Our target is a bacterial thioesterase: MFNSKVTIKSLNKLRNNMVGHVGIEFLEVSEGFIKASMPVDERTTQPFGLLHGGASVVLAETLCSVGALLHIDQEDQVAVGQEINANHIKSVKNGLVYGEAKAIHMGKKTHVWETRIVDEENQLICISRMTVAIITKKK

Our starting binder is a nanobody: QVQLVESGGGLVRTGGSLRLSCAASGSIGEILLFKWYRQAPGLQREWIATILSDGKVTYASSVEGRFTGSRENEETVYLYLNNLEPEDTAVYYCEVIEAGSFGTYWGQGTQVTVSS

Backbone model:
Amino acid sequence: MFNSKVTIKSLNKLRNNMVGHVGIEFLEVSEGFIKASMPVDERTTQPFGLLHGGASVVLAETLCSVGALLHIDQEDQVAVGQEINANHIKSVKNGLVYGEAKAIHMGKKTHVWETRIVDEENQLICISRMTVAIITKKK
Amino acid sequence: QVQLVESGGGLVRTGGSLRLSCAASGSIGEILLFKWYRQAPGLQREWIATILSDGKVTYASSVEGRFTGSRENEETVYLYLNNLEPEDTAVYYCEVIEAGSFGTYWGQGTQVTVSS
Repeated sequence: MFNSKVTIKSLNKLRNNMVGHVGIEFLEVSEGFIKASMPVDERTTQPFGLLHGGASVVLAETLCSVGALLHIDQEDQVAVGQEINANHIKSVKNGLVYGEAKAIHMGKKTHVWETRIVDEENQLICISRMTVAIITKKK
Repeated sequence: QVQLVESGGGLVRTGGSLRLSCAASGSIGEILLFKWYRQAPGLQREWIATILSDGKVTYASSVEGRFTGSRENEETVYLYLNNLEPEDTAVYYCEVIEAGSFGTYWGQGTQVTVSS
């Protein structure tokens, strides 16, 4: 069940960790959908100055994990990443990239989320799919 | 509805400078990003700069070092265009991304013309 009381402001307060360290900023959240930006700069680039493919995976992992968390009963359940894959389509050297994650499947024990990441000119740079395990808390 | 007004365009000689402004009004939510684009006749729209909520700015390679963006306040940004060349001739557009709203908002643009 989607938590409709969540705001972008409240999500962006939860960035005193890797999410904030790489500069991810949440832009939109709704049922089955979550969007964020990530900068292409010294925090996220590889040695030749292009966006690191792993940074794109951090963005995708973040979107899918938060998305899943917002659609479970957080008192009784946790969402844990189980598998993520990514295909990197195009390199990027500056600006921001924008990730949009959509829920493909939200089952009792698993979610599957798909993330599309685009550059400032809306060109596809990465497509990713993540399986999230939904685990019942003990006690 | 958010409304955007770009201003500050004009005619300048090669090497000249201009300051463009983008003012947003009618916003219901927080404005997260201001983005600058330009479109020269017959070409596709080109991204120039993005100004983040904390005032940091990132630039396209074509203008880095010559153009400077700044955020005046929550609803107004500037783009300083320096060392202008004829290739910089275009209509310059501002785009705003507002928290929690559909899509994005665009202004009508301001014309910059650089003569040789």

The structures and binding outcomes here are computed predictions, and none is measured. Numbering runs sequentially along each chain, without an antibody scheme.

The site is mostly strands and loops. Target Leu27, Leu96 and Tyr98 offer a hydrophobic surface to the binder's CDR1 and CDR2 loops. Beside it, target Glu120 meets binder Lys35, Tyr37 and Thr50, while the binder's framework Trp47 lies across two target loops.

## Candidate 1: Thr58Leu

We begin in CDR2, where Thr58 rests against target Gly95 and hydrogen-bonds to its backbone. The Thr58Leu edit is predicted to leave the nanobody less able to bind. No reliable pose emerges, perhaps because leucine's side chain cannot form a hydrogen bond. The starting design remains the parent, our best so far.

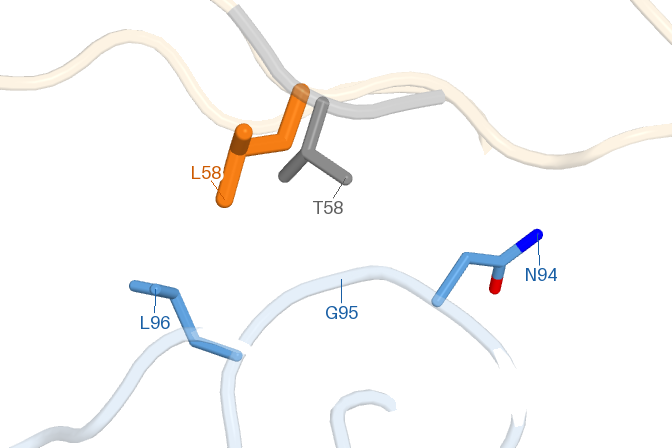
Thr58Leu, with the old side chain gray, the new one orange, and target Asn94, Gly95 and Leu96 blue. Each close-up shows one of several predicted models, with close polar atoms joined by dashes; some don't hold up in repeat predictions, and the text doesn't count them.

## Candidate 2: Phe102Arg

Phe102, in CDR3, has no consistent target contact. Following Phe102Arg, we expect the target to be bound far better than by the parent. The arginine only grazes target Glu28, and binder Lys56 no longer sits near the like charge of target Arg43. These small changes hardly explain so large a gain. We carry the edit forward.

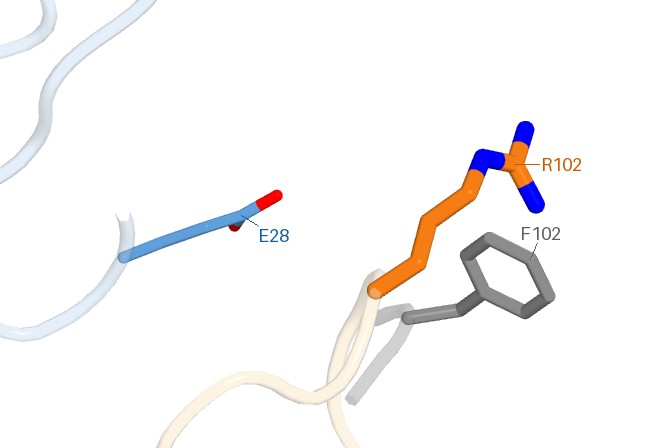
Phe102Arg beside target Glu28.

## Candidate 3: Thr58Ile

Thr58Ile replaces the threonine bonded to target Gly95 with a similarly branched residue. Against the target, it makes for a far worse predicted binder, with no dependable pose. Branching alone seems a poor substitute for a hydroxyl, and we keep the parent.

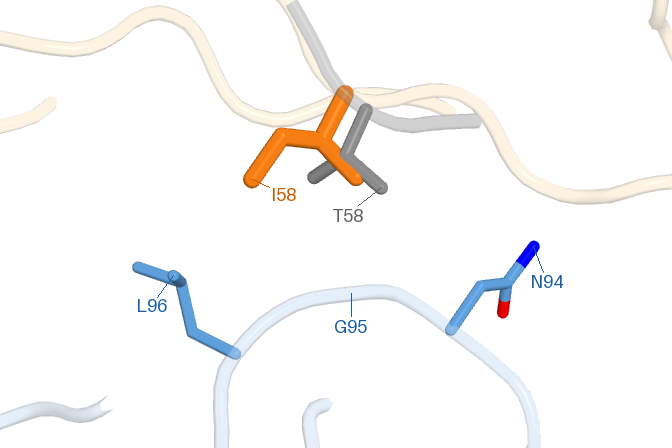
Thr58Ile with target Asn94, Gly95 and Leu96.

## Candidate 4: Leu52Arg

CDR2's Leu52 starts out against target Leu96 but has no stable contact in the current parent. Leu52Arg is predicted to leave the nanobody better able to bind. Arginine lies against target Pro39 and Leu96 and hydrogen-bonds to the Gly23 backbone, which probably outweighs repulsion from nearby target Arg43. This becomes the parent.

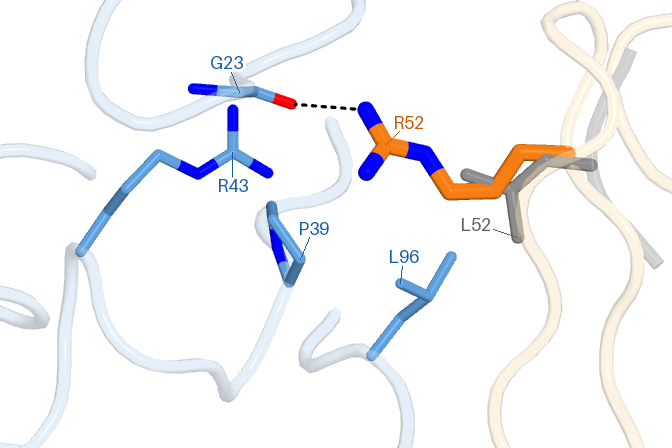
Leu52Arg among target Gly23, Pro39, Arg43 and Leu96.

## Candidate 5: Ser101Ile

Ser101, in CDR3, brushes target Glu28. After Ser101Ile, the target is expected to be bound about as well as before. Isoleucine makes the same faint contact, suggesting a peripheral position. Binder Ile97 gains packing against target Leu27 without evident benefit, and the parent stays.

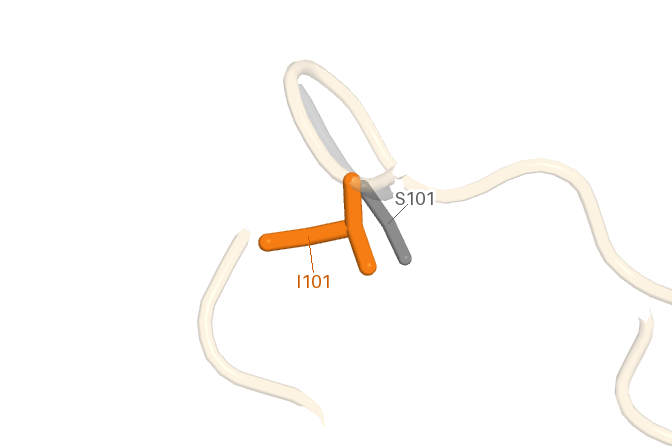
Ser101Ile, with no target residue near enough to draw.

## Candidate 6: Ile97Ser

In the parent, CDR3's Ile97 lightly touches target Leu27. Ile97Ser makes for a worse binder in the prediction. Serine holds no contact, and binder Leu33 loses its packing against target Leu96. The isoleucine may support neighbouring hydrophobic contacts, and we retain it.

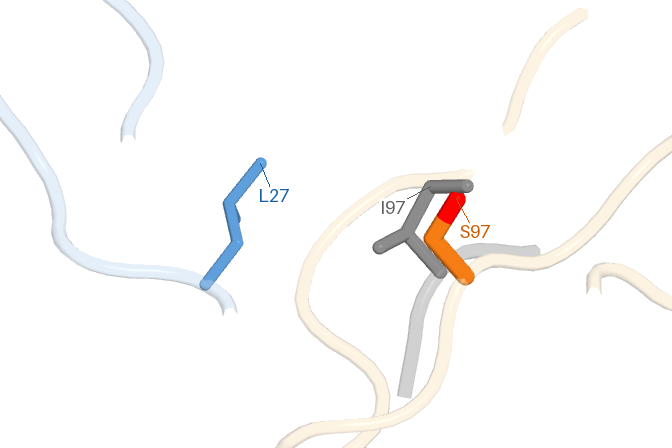
Ile97Ser near target Leu27.

## Candidate 7: Leu33His/Ala99Leu

CDR1's Leu33 nestles against target Leu27, Leu96 and Tyr98, and CDR3's Ala99 against target Ile8. The Leu33His/Ala99Leu variant is modelled as far less able to bind, and its placement is uncertain. Histidine may be too polar or leucine too large, but we cannot separate the effects. Neither is kept.

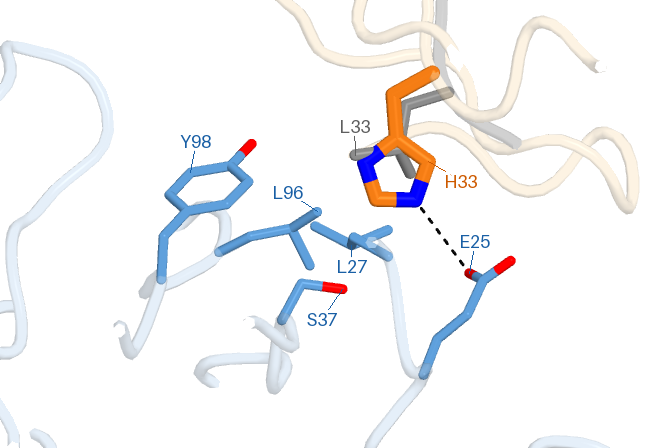
Leu33His with target residues including Leu27, Leu96 and Tyr98.

## Candidate 8: Ser53Tyr

Ser53, in CDR2, hydrogen-bonds to target Glu25. Following Ser53Tyr, predicted binding is far worse than the parent's. Tyrosine leans on Glu25 without that bond, so the carboxylate probably prefers a hydroxyl held close to the binder's backbone. Serine stays.

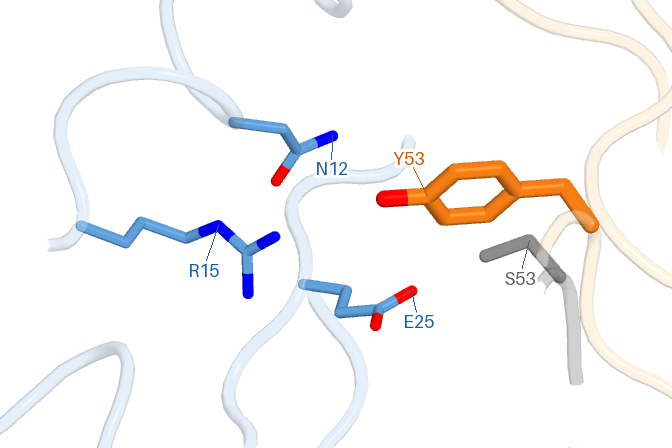
Ser53Tyr with target Asn12, Arg15 and Glu25.

## Candidate 9: Leu33Ile/Arg102Ala

Binder Leu33 meets target Leu27, Leu96 and Tyr98, while binder Arg102 now rests on target Glu28. Leu33Ile/Arg102Ala makes for a better predicted binder. Ile33 keeps the Leu27 contact, and Ala102 just grazes Glu28. Binder Lys35 and Ile97 gain packing against target Tyr98, and Ile97 against Leu27 too. The patch may fit together more snugly, though neither edit can claim that alone. Both go forward.

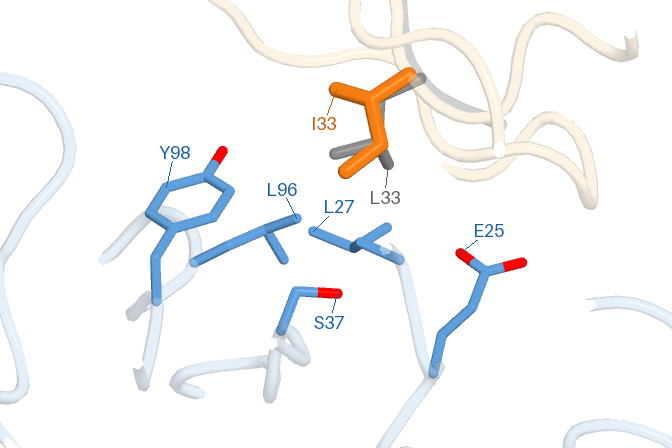
Leu33Ile with target residues including Leu27, Leu96 and Tyr98.

## Candidate 10: Thr50Gln/Glu98Lys

CDR2's Thr50 sits against target Leu96 and hydrogen-bonds to target Glu120, while CDR3's Glu98 skims target Leu27. Thr50Gln/Glu98Lys is predicted to leave the nanobody far less able to bind. No convincing pose appears. The longer glutamine or the charge reversal could be responsible, and we drop both.

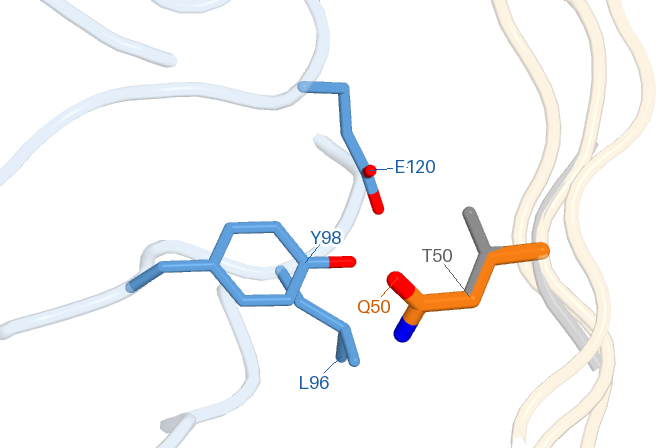
Thr50Gln laid onto the parent's pose, with target Leu96, Tyr98 and Glu120.

## Candidate 11: Lys56Arg

Lys56, in CDR2, has no regular partner on the target. Following Lys56Arg, we expect binding about as good as the parent's. Arginine approaches the like charge of target Arg43 and apparently finds nothing useful to hold. The parent stands.

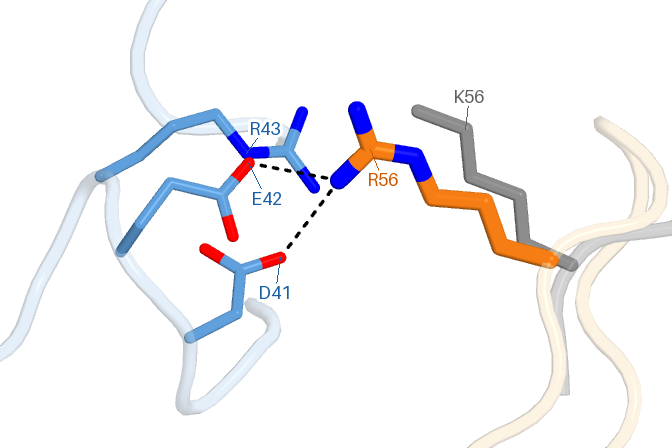
Lys56Arg near target Asp41, Glu42 and Arg43.

## Candidate 12: Thr50Tyr

Thr50Tyr puts an aromatic ring where the binder's threonine meets target Leu96 and Glu120. It makes for a far worse binder by computation, with no trustworthy pose. Tyrosine has a hydroxyl, but is probably too bulky here. We discard it.

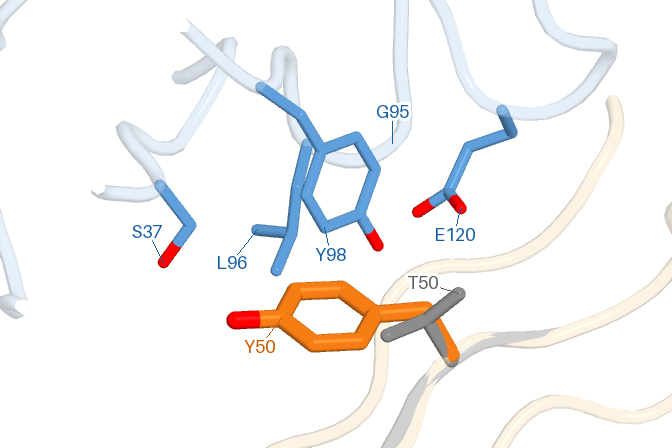
Thr50Tyr overlaid on the parent's pose, near target Leu96, Tyr98 and Glu120.

## Candidate 13: Ile28Glu

The binder's Ile28, in CDR1, makes no lasting target contact. The Ile28Glu variant is predicted to be about as able to bind as the parent. Glutamate finds no partner either, suggesting that this position lies outside the interface. We leave it unchanged.

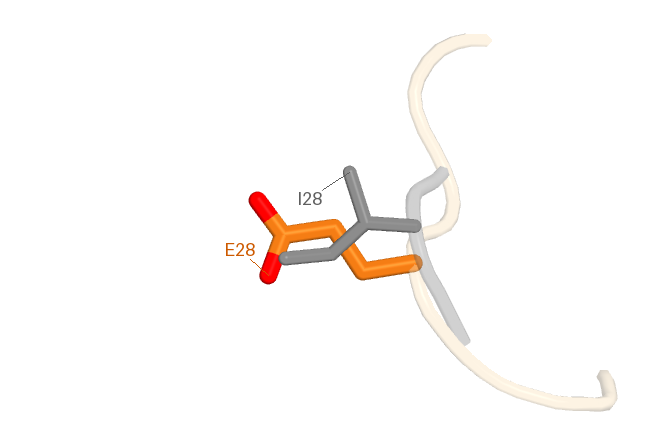
Ile28Glu, with no target residue close enough to show.

## Candidate 14: Gly100Val

CDR3's Gly100 forms a backbone-to-backbone hydrogen bond with target Leu27. After Gly100Val, the target is expected to be bound far worse, and the pose becomes uncertain. A side chain may obstruct this close approach or disfavor the loop's shape. Glycine stays.

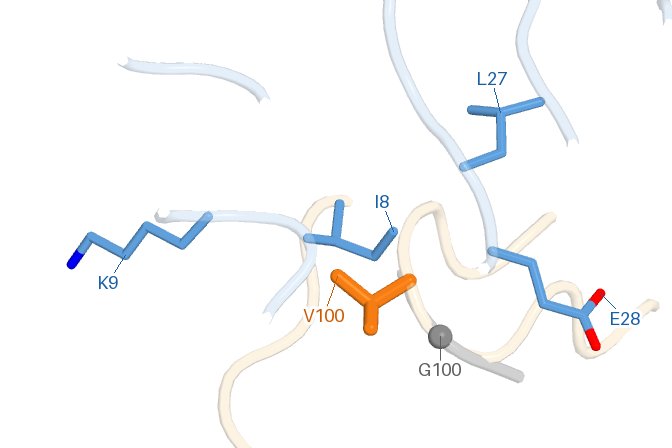
Gly100Val laid onto the parent's pose, with target Ile8, Lys9, Leu27 and Glu28.

## Candidate 15: Thr50Glu

Thr50Glu places an acid where binder Thr50 touches target Leu96 and bonds to Glu120. This makes for a far worse predicted binder, with no reliable placement. Extra length probably hurts, perhaps compounded by repulsion from Glu120. We keep the parent.

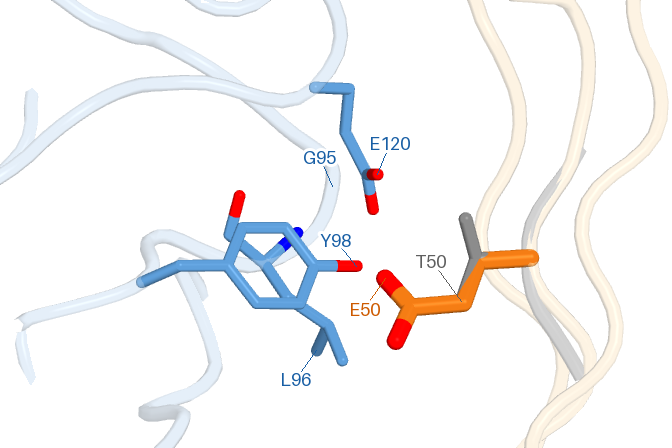
Thr50Glu overlaid on the parent's pose, near target Leu96, Tyr98 and Glu120.

## Candidate 16: Thr50Asn/Gly100Arg

Here we change both binder Thr50, which contacts target Leu96 and Glu120, and binder Gly100, bonded to target Leu27. Thr50Asn/Gly100Arg is predicted to leave the nanobody far less able to bind. No clear pose results. Given the single edits at these positions, either could be responsible, and neither goes forward.

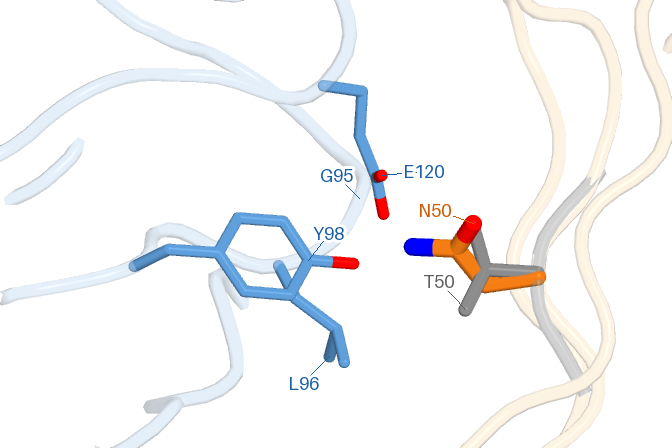
Thr50Asn laid onto the parent's pose, with target Gly95, Leu96, Tyr98 and Glu120.

## Candidate 17: Lys56Arg/Thr58Tyr

In CDR2, Lys56 lacks a stable contact, while Thr58 touches target Gly95 and bonds to its backbone. Following Lys56Arg/Thr58Tyr, we expect the target to be bound better than by the parent.

Tyr58 spreads over target Pro39, Asp41, Gly95 and Leu96, and hydrogen-bonds to Asp41 and Arg43. Arg56 forms salt bridges with target Asp41 and Glu42, despite nearby Arg43. Binder Arg52 leaves target Pro39 and pairs with Glu25, near the like charge of target Arg15, while binder Ile97 loses its packing against target Tyr98.

Since Lys56Arg alone changes little, tyrosine seems necessary for the gain, perhaps partly by helping the arginine find partners. We keep both edits.

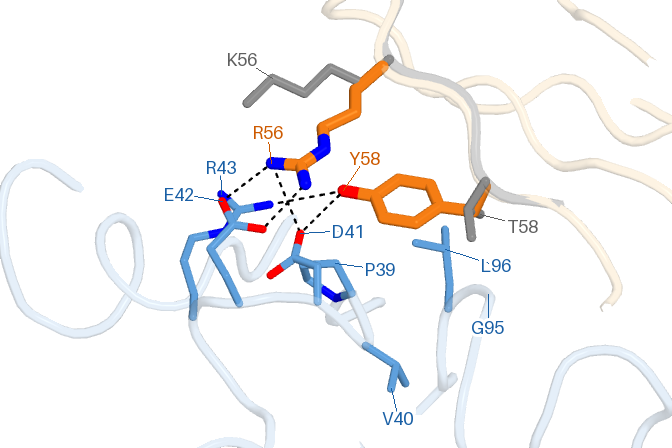
Lys56Arg/Thr58Tyr with target Pro39 through Arg43, Gly95 and Leu96.

## What this target wants

Our best design overall carries Leu33Ile/Leu52Arg/Lys56Arg/Thr58Tyr/Phe102Ala. It has a confidently modelled interface and is predicted to bind far better than the start.

Here is its sequence: QVQLVESGGGLVRTGGSLRLSCAASGSIGEILIFKWYRQAPGLQREWIATIRSDGRVYYASSVEGRFTGSRENEETVYLYLNNLEPEDTAVYYCEVIEAGSAGTYWGQGTQVTVSS

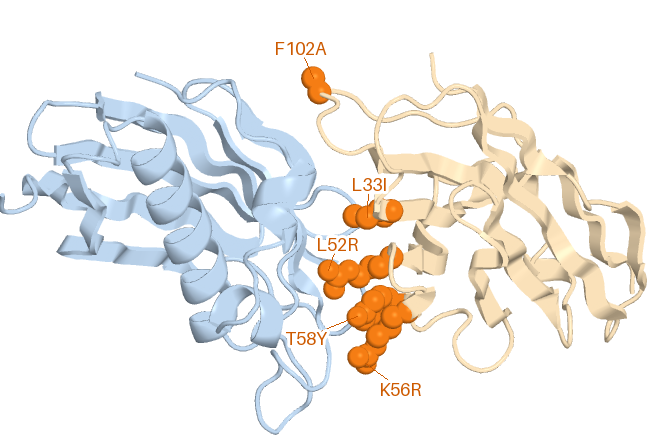
The final complex, with the target pale blue, the binder pale orange, and side chains that differ from the start as orange spheres.

The predictions favor aliphatic side chains at binder positions 33 and 97, facing the hydrophobic patch around target Leu27. They retain binder Lys35, Tyr37 and Trp47 around target Glu120, though no candidate tests these.

They also favor small residues at close hydrogen bonds: binder Thr50 to target Glu120, Ser53 to Glu25, and Gly100 to the Leu27 backbone. Longer polar side chains suit other parts of CDR2, with arginine at 52 and tyrosine at 58, accompanied by arginine at 56. Binder position 102 fares better with arginine than phenylalanine, yet accepts alanine alongside Ile33, while 28 and 101 seem indifferent to the edits tried.

On these predictions, we should avoid enlarging binder residues 50, 53 or 100, making 97 small and polar, or giving 58 a side chain that cannot hydrogen-bond.